# Mutating a nanobody against a BrnT family toxin

The target is a BrnT family toxin from Alphaproteobacteria: MIFEWDANKAQINLEKHGVSFELATLIFEDIDRITVKDTRHDYGEERNIILGQVVGRVLVVVTTERDTTQTIRIISARKANKREGRRYDDR

The starting nanobody, numbered sequentially along its chain: QVKLQESGGGLVQPGESLTLSCAVSVRNSRILIMGWYRQAPGKQREMVASIPGRISVAYLDSVKGRFTVSRDNTKNTVKLQMNSLKPEDTAIYYCNAYVEDDDEPDQYWGQGTQVTVSS

The two are predicted to dock like this:
Amino acid sequence: MIFEWDANKAQINLEKHGVSFELATLIFEDIDRITVKDTRHDYGEERNIILGQVVGRVLVVVTTERDTTQTIRIISARKANKREGRRYDDR
Amino acid sequence: QVKLQESGGGLVQPGESLTLSCAVSVRNSRILIMGWYRQAPGKQREMVASIPGRISVAYLDSVKGRFTVSRDNTKNTVKLQMNSLKPEDTAIYYCNAYVEDDDEPDQYWGQGTQVTVSS
Repeated sequence: MIFEWDANKAQINLEKHGVSFELATLIFEDIDRITVKDTRHDYGEERNIILGQVVGRVLVVVTTERDTTQTIRIISARKANKREGRRYDDR
Repeated sequence: QVKLQESGGGLVQPGESLTLSCAVSVRNSRILIMGWYRQAPGKQREMVASIPGRISVAYLDSVKGRFTVSRDNTKNTVKLQMNSLKPEDTAIYYCNAYVEDDDEPDQYWGQGTQVTVSS
């Protein structure tokens, strides 16, 4: 599994949400993660919204898959809110 | 206490290869992510390669296909194989690790090793 991201967006995301994209990649080691396809955006590619645990905290990570080589692009990452945390706990 | 020790930097000609190595020493803590950053004079430090698990990697776009990161969890060692080196790869390369902490993971840095690719 190969990850990539825009370096400027990663810095903006860290400043805004306090979550590095490096740490966000650990969400894929959570076997109980919840993945939902986000079809509300018409930008020519599918986005996945991932709800999962990283180092004892529940995160929400938005990704897109760019090609068939299992490259995952990280778009954003943040801490889950209370409702999202309950959804993860009720999985 | 976390200690990072880099090795393998040097002066090479364009098209040559180098292997960087970093040993990470920790006590009573799990190393979550290991990787490499670089900083050229007058530029910001940038992620070059990161390995957050056993099978997952992240790369800077400009090094994809030329650089390969690998991790040995029994020795807590991360290596960066740098092939087809270019003058634009000239920088100080820093080993980096995210280590589990009571609250949030802390990020730790080595002292850096110079890589110079002659133009």

All structures and binding effects here are computed predictions, not measurements.

## p.Leu32Gly and p.Tyr59Gly

Nanobody Leu32 in CDR1 rests against target Val55, and Tyr59 in CDR2 grazes target Phe3. What happens when both become glycine?

Predicted affinity decreases sharply, and the starting design remains the baseline. No reliable binding pose emerges. Lost packing or looser loops could be responsible.

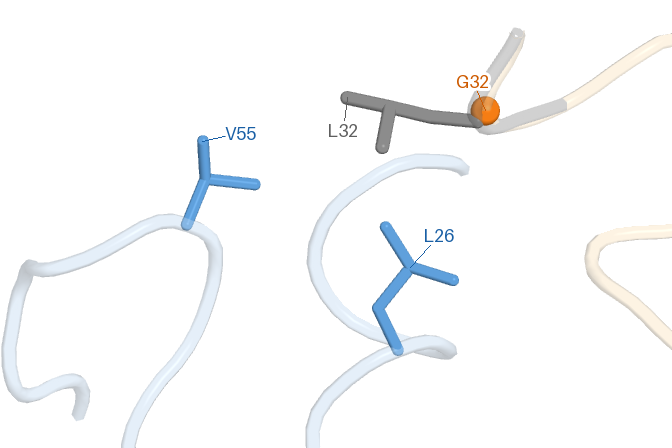
Mutation p.Leu32Gly laid onto the earlier pose, with the old side chain gray, the new residue orange, and target Leu26 and Val55 blue. Throughout, dashed lines are the polar contacts of just the one model drawn; the description keeps to bonds found in a majority of the models.

## p.Ser56Ala

Ser56 in CDR2 lies against target Phe3. Does removing its hydroxyl matter?

The mutant scores level with the baseline and is not kept. Alanine meets the same ring, suggesting that this contact needs no hydroxyl.

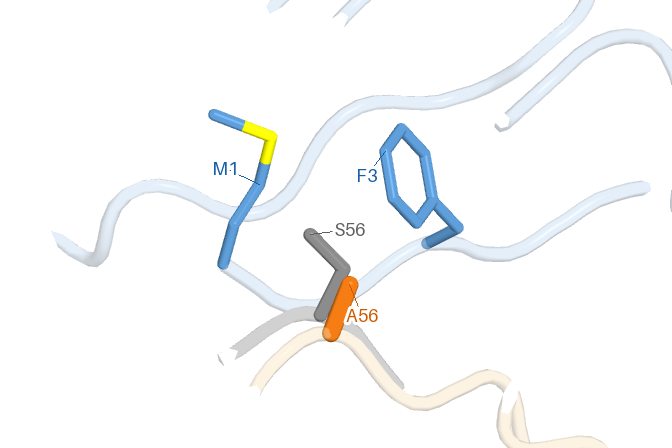
Mutation p.Ser56Ala beside target Met1 and Phe3.

## p.Asp103Gly

Asp103 in CDR3 has no consistent contact with the target. What does glycine do here?

It is expected to enhance affinity, and the mutant becomes the baseline. Gly103 brushes target Val55, against which nanobody Glu100 now packs. Added flexibility or reduced charge may help this acidic loop settle.

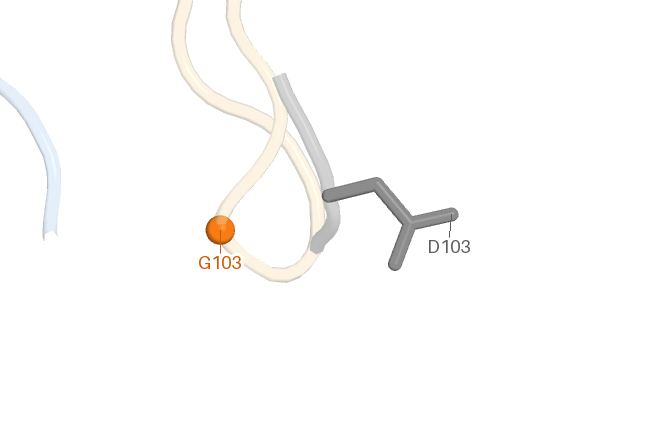
Mutation p.Asp103Gly, with the earlier nanobody laid onto the new pose.

## p.Leu32Asp

In this baseline, CDR1's Leu32 lightly touches target Leu23, Leu26 and Val55. How does aspartate compare?

The mutant scores far below the baseline and is dropped. It has no convincing modelled pose, probably because a charge is costly to bury beside three hydrophobic side chains.

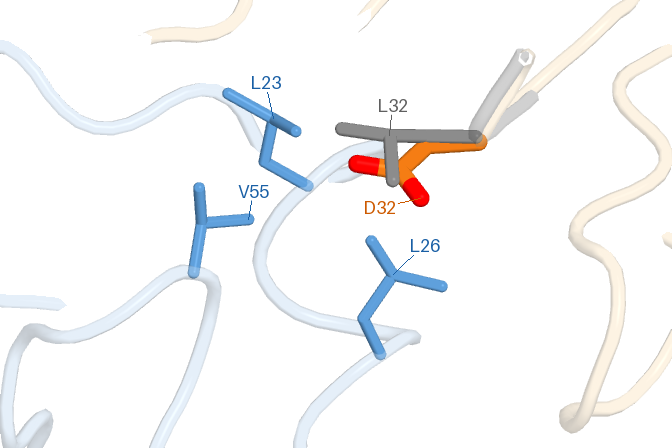
Mutation p.Leu32Asp laid onto the earlier pose, near target Leu23, Leu26 and Val55.

## p.Arg54Tyr, p.Ala58Arg and p.Pro105Gln

In CDR2, Arg54 has no regular partner and Ala58 sits against target Phe3 and Trp5. Pro105 in CDR3 meets target Leu23 and Val55. What follows from replacing all three?

A large decrease in predicted affinity follows, so the baseline stands. The model cannot place this mutant reliably. Arginine may crowd the aromatic rings and glutamine may suit its hydrophobic neighbors poorly, but the effects cannot be separated.

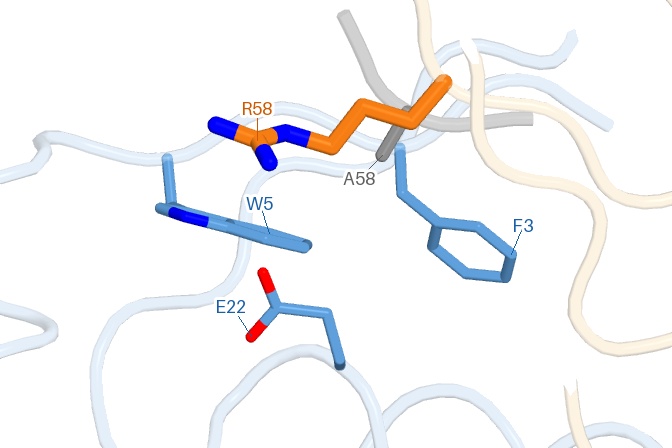
Mutation p.Ala58Arg with target Phe3, Trp5 and Glu22.

## p.Ala58Leu, p.Tyr59Glu and p.Glu104Ile

Nanobody Ala58 contacts target Phe3 and Trp5, Tyr59 grazes that phenylalanine, and CDR3's Glu104 just reaches target Arg57. How do leucine, glutamate and isoleucine fare?

Together they are expected to reduce affinity and are discarded. Leu58 additionally reaches target Thr25, Glu59 has no stable contact, and Ile104 still brushes target Arg57. Nanobody Val57, however, loses its backbone hydrogen bonds to target Met1 and Phe3 and its packing against Ile2. That loss plausibly outweighs the added packing.

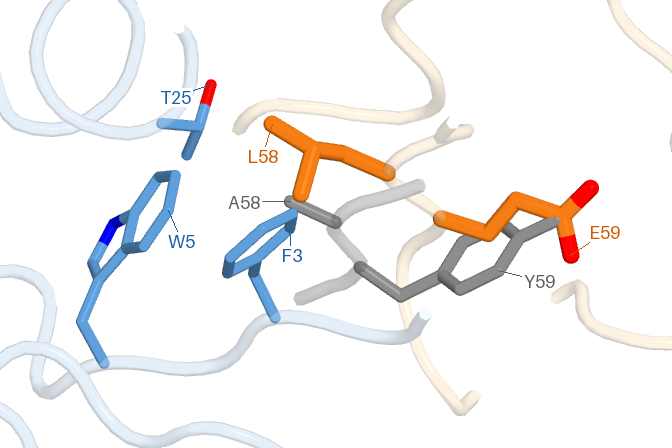
Mutations p.Ala58Leu and p.Tyr59Glu with target Phe3, Trp5 and Thr25.

## p.Pro52Arg and p.Arg54Ser

Pro52 in CDR2 skims Thr25 and Leu26 on a target helix, while nanobody Arg54 lacks a steady partner. What do arginine at 52 and serine at 54 change?

Predicted affinity increases greatly, giving a new baseline. Arg52 lies against target Phe3, Thr25 and Leu26, forming a salt bridge with Glu22 and a hydrogen bond to Thr25. Nanobody Ser50 also gains a hydrogen bond to target Glu22. Ser54 makes no lasting contact, so arginine's long stem and charged tip offer the likelier explanation, although both mutations arrive together.

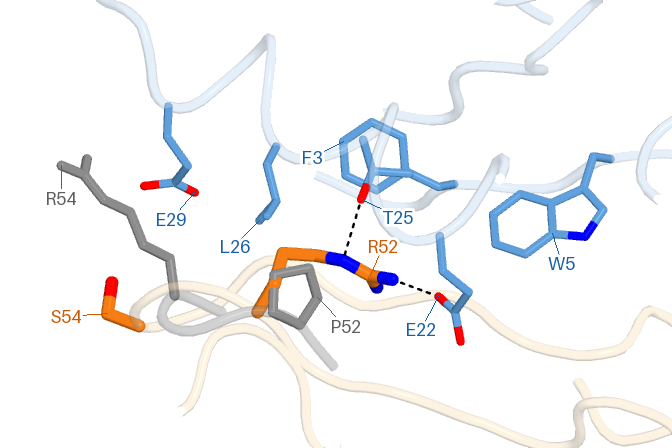
Mutations p.Pro52Arg and p.Arg54Ser with target Phe3, Trp5, Glu22, Thr25, Leu26 and Glu29.

## p.Glu100Leu

Glu100 in CDR3 leans on target Val55. What is the effect of leucine there?

The mutant scores far below the baseline and is set aside. Leu100 only grazes the valine, and nanobody Arg52 loses its salt bridge to target Glu22, hydrogen bond to Thr25 and packing against Phe3. The cost may therefore arise indirectly, through a shifted interface.

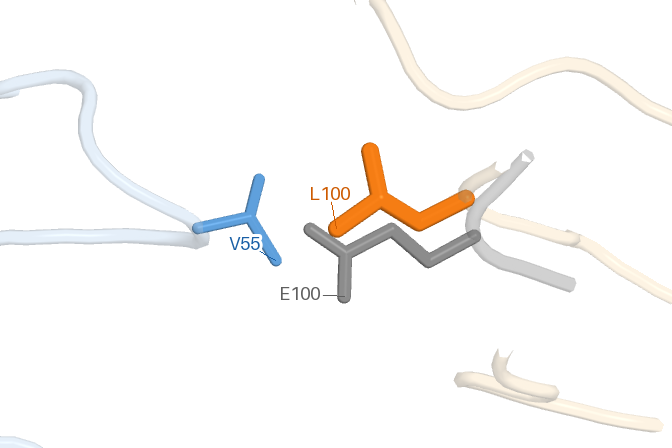
Mutation p.Glu100Leu beside target Val55.

## p.Arg52Pro, p.Pro105Val and p.Asp106Asn

Nanobody Arg52 engages target Phe3, Glu22, Thr25 and Leu26. In CDR3, Pro105 touches target Leu23 and Asp106 has no consistent contact. What if proline returns at 52 alongside two CDR3 mutations?

Predicted affinity decreases, and the baseline holds. Pro52 retains only target Leu26, Val105 meets target Val55, and Asn106 stays unengaged. Target Glu22 loses its bonds to nanobody positions 50 and 52, which probably contributes.

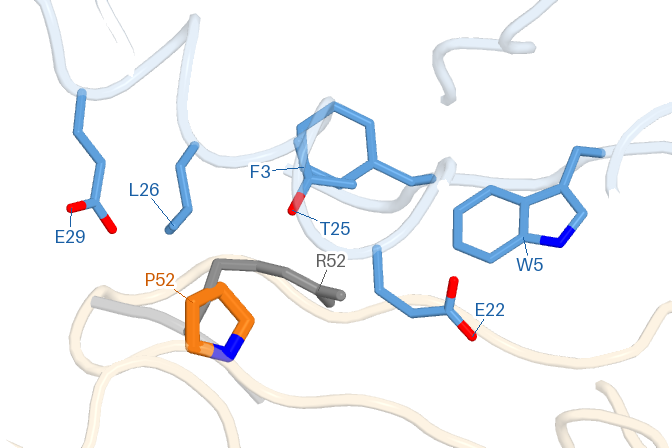
Mutation p.Arg52Pro with target Phe3, Trp5, Glu22, Thr25, Leu26 and Glu29.

## p.Leu32Val, p.Glu104Asp and p.Pro105His

Nanobody Leu32 and Pro105 rest on target Leu26 and Leu23 respectively, and Glu104 brushes target Arg57. How do two shorter side chains and a histidine perform?

They are expected to reduce affinity severely and are not retained. With no dependable pose to inspect, disrupted hydrophobic packing at 32 or 105 is only a guess.

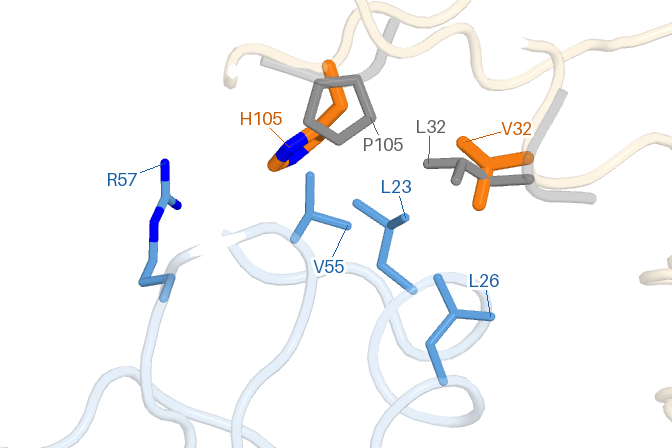
Mutations p.Pro105His and p.Leu32Val with target Leu23, Leu26, Val55 and Arg57.

## p.Val57Leu and p.Tyr98Val

Val57 in CDR2 pairs its backbone with target Met1 and Phe3 and touches Ile2. Tyr98 in CDR3 covers target Glu22 and Leu23. What comes of enlarging the valine and shrinking the tyrosine?

Predicted affinity decreases steeply, leaving the baseline in place. No clear binding arrangement appears. Leucine could disturb the backbone pairing, or losing the ring could uncover the helix.

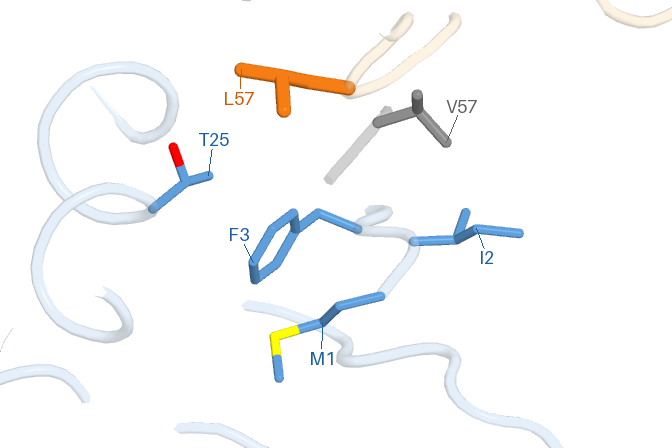
Mutation p.Val57Leu with target Met1, Ile2, Phe3 and Thr25.

## p.Ser56Thr, p.Val57Tyr and p.Ala58Val

Along CDR2, Ser56 grazes target Met1 and Phe3, Val57 bonds to their backbone, and Ala58 meets target Phe3 and Trp5. What happens when all three grow?

This mutant scores far below the baseline and is rejected. Its pose is uncertain, perhaps because the added bulk keeps the two backbones apart.

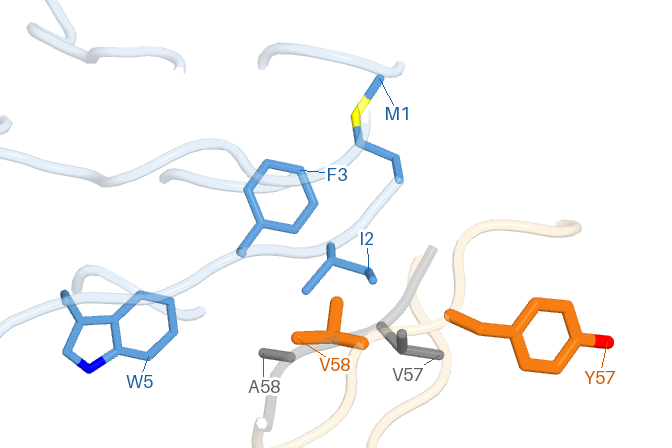
Mutations p.Val57Tyr and p.Ala58Val with target Met1, Ile2, Phe3 and Trp5.

## p.Gly53Ser, p.Glu100Leu and p.Asp102Arg

Gly53 in CDR2 just reaches target Glu29. In CDR3, Glu100 contacts target Val55 and Asp102 has no regular partner. How does leucine at 100 fare with serine and arginine alongside?

The trio is expected to enhance affinity and is carried forward. None of the new residues consistently touches the target, but nanobody Ile55 gains a backbone hydrogen bond with target Met1, and framework Lys64 packs against target Glu4. The effect of Leu100 seems to depend on context, though the contacts do not explain how.

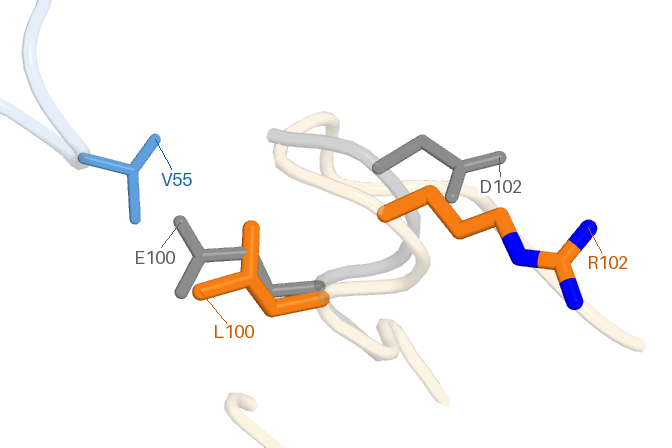
Mutations p.Glu100Leu and p.Asp102Arg with target Val55.

## p.Asp101Leu

Asp101 in CDR3 makes no lasting target contact. Does leucine make a difference?

Predicted affinity is essentially unchanged, and aspartate stays. Leu101 is also unengaged. Nanobody Glu104 loses a salt bridge to target Arg57, suggesting that this bridge contributes little.

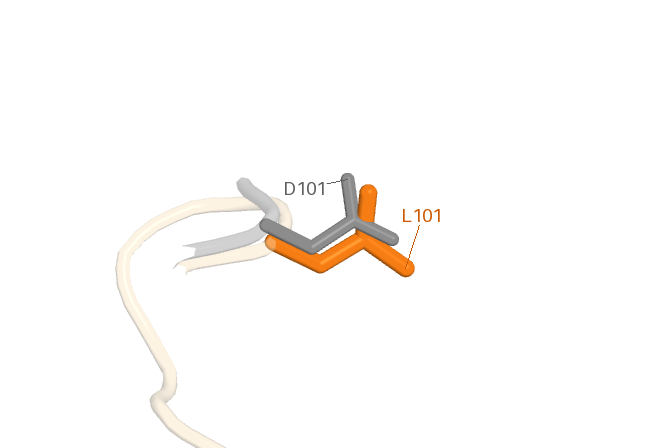
Mutation p.Asp101Leu in close-up.

## p.Tyr59Pro

Tyr59 in CDR2 now shares a backbone hydrogen bond with target Phe3. What does proline do?

It is expected to reduce affinity greatly and is not adopted. No trustworthy pose remains. Proline lacks an amide hydrogen and restricts the backbone, so it probably disrupts the strand pairing.

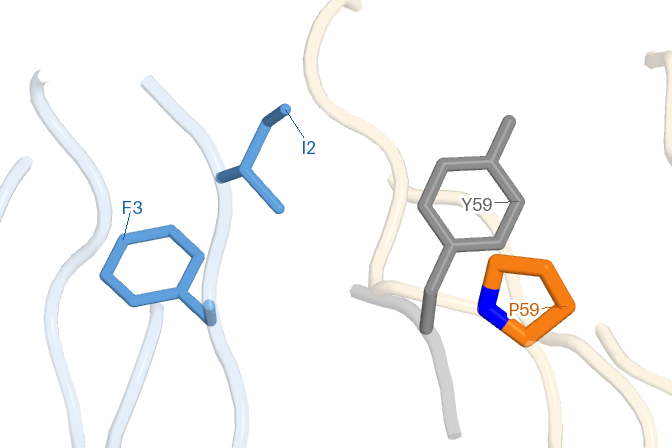
Mutation p.Tyr59Pro beside target Ile2 and Phe3.

## p.Leu32Phe

Leu32 in CDR1 sits against target Leu26. How does a larger hydrophobic residue compare?

The mutant scores below the baseline, so leucine remains. Phe32 reaches both Leu26 and Val55 on the target, so contacts alone do not explain the drop. The rigid ring may fit less comfortably.

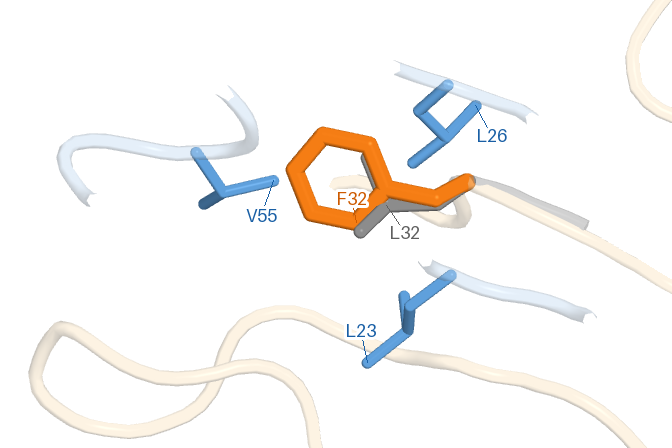
Mutation p.Leu32Phe with target Leu23, Leu26 and Val55.

## p.Ile55Asp

Ile55 in CDR2 forms a backbone hydrogen bond with target Met1. What results from putting aspartate there?

Predicted affinity increases, and this mutant takes over as the baseline. Asp55 has no stable target contact, but nanobody Ser54 now packs against and hydrogen-bonds to target Glu29, while Arg52 regains target Phe3. A rearranged loop may account for the gain.

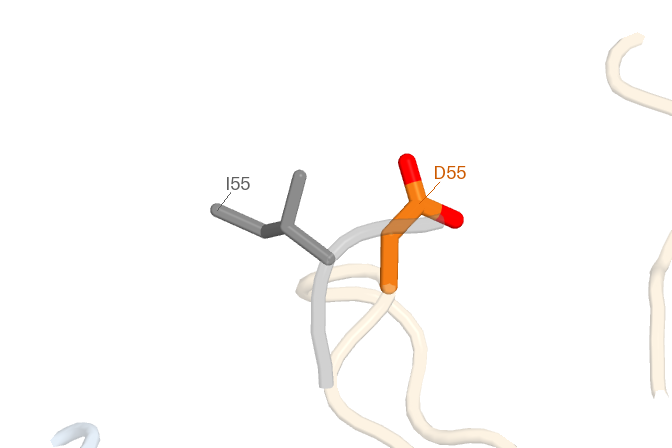
Mutation p.Ile55Asp in close-up.

## p.Asp101Leu with Asp55 in place

CDR3's Asp101 still lacks a target partner. Does leucine behave differently on this baseline?

The mutant again scores about the same and is not kept. Leu101 finds no partner either, consistent with a position outside the interface.

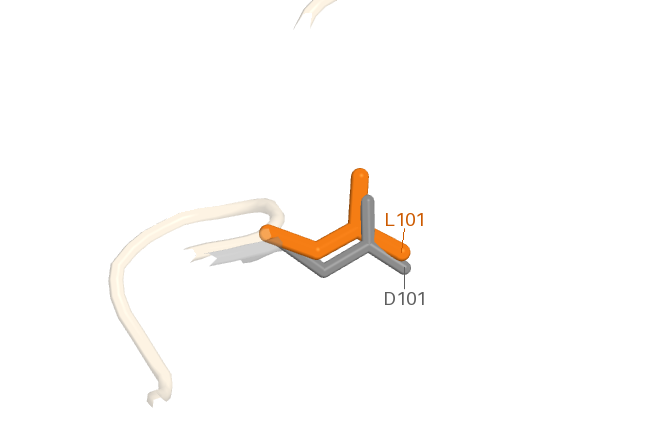
Mutation p.Asp101Leu in close-up.

## What the predictions favor

The best design carries p.Pro52Arg, p.Gly53Ser, p.Arg54Ser, p.Ile55Asp, p.Glu100Leu, p.Asp102Arg and p.Asp103Gly, and its predicted affinity is far above that of the starting nanobody.

Its sequence is: QVKLQESGGGLVQPGESLTLSCAVSVRNSRILIMGWYRQAPGKQREMVASIRSSDSVAYLDSVKGRFTVSRDNTKNTVKLQMNSLKPEDTAIYYCNAYVLDRGEPDQYWGQGTQVTVSS

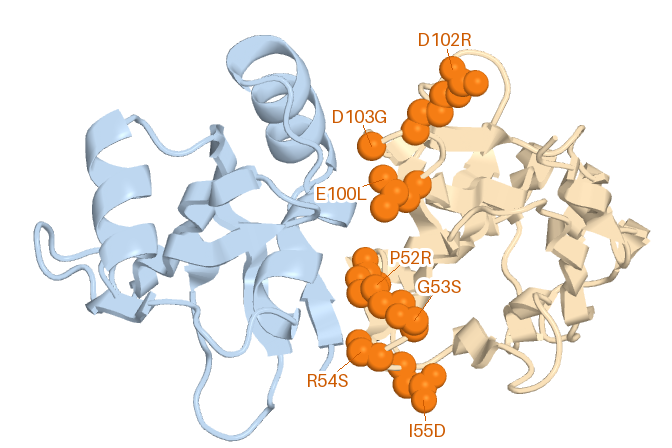
The final complex, with the target pale blue, the nanobody pale orange and the mutated side chains as orange spheres.

The predictions favor a CDR2 backbone that pairs with the target's N-terminal strand through nanobody Val57 and Tyr59, with a small Ala58 against target Phe3 and Trp5. Proline at 59 is best avoided. Extra bulk at 57 or 58 also looks unfavorable, though it appears only alongside other mutations.

At the target helix, they favor nanobody Arg52 and Ser50 as partners for target Glu22, and Ser54 as a hydrogen-bond partner for target Glu29. The hydrophobic patch of target Leu23, Leu26 and Val55 is covered by nanobody Leu32, Ile33, Tyr98 and Pro105, joined in the final model by Leu100. Leucine is preferred at 32 over aspartate or phenylalanine, and every combination replacing Tyr98 or Pro105 scores below its baseline.

Nanobody positions with little direct contact also matter: Asp55 and Gly103 each raise predicted affinity, possibly by repositioning their neighbors. Leu100 is disfavored alone and appears in an improved design only with Ser53 and Arg102, so those three are best kept together.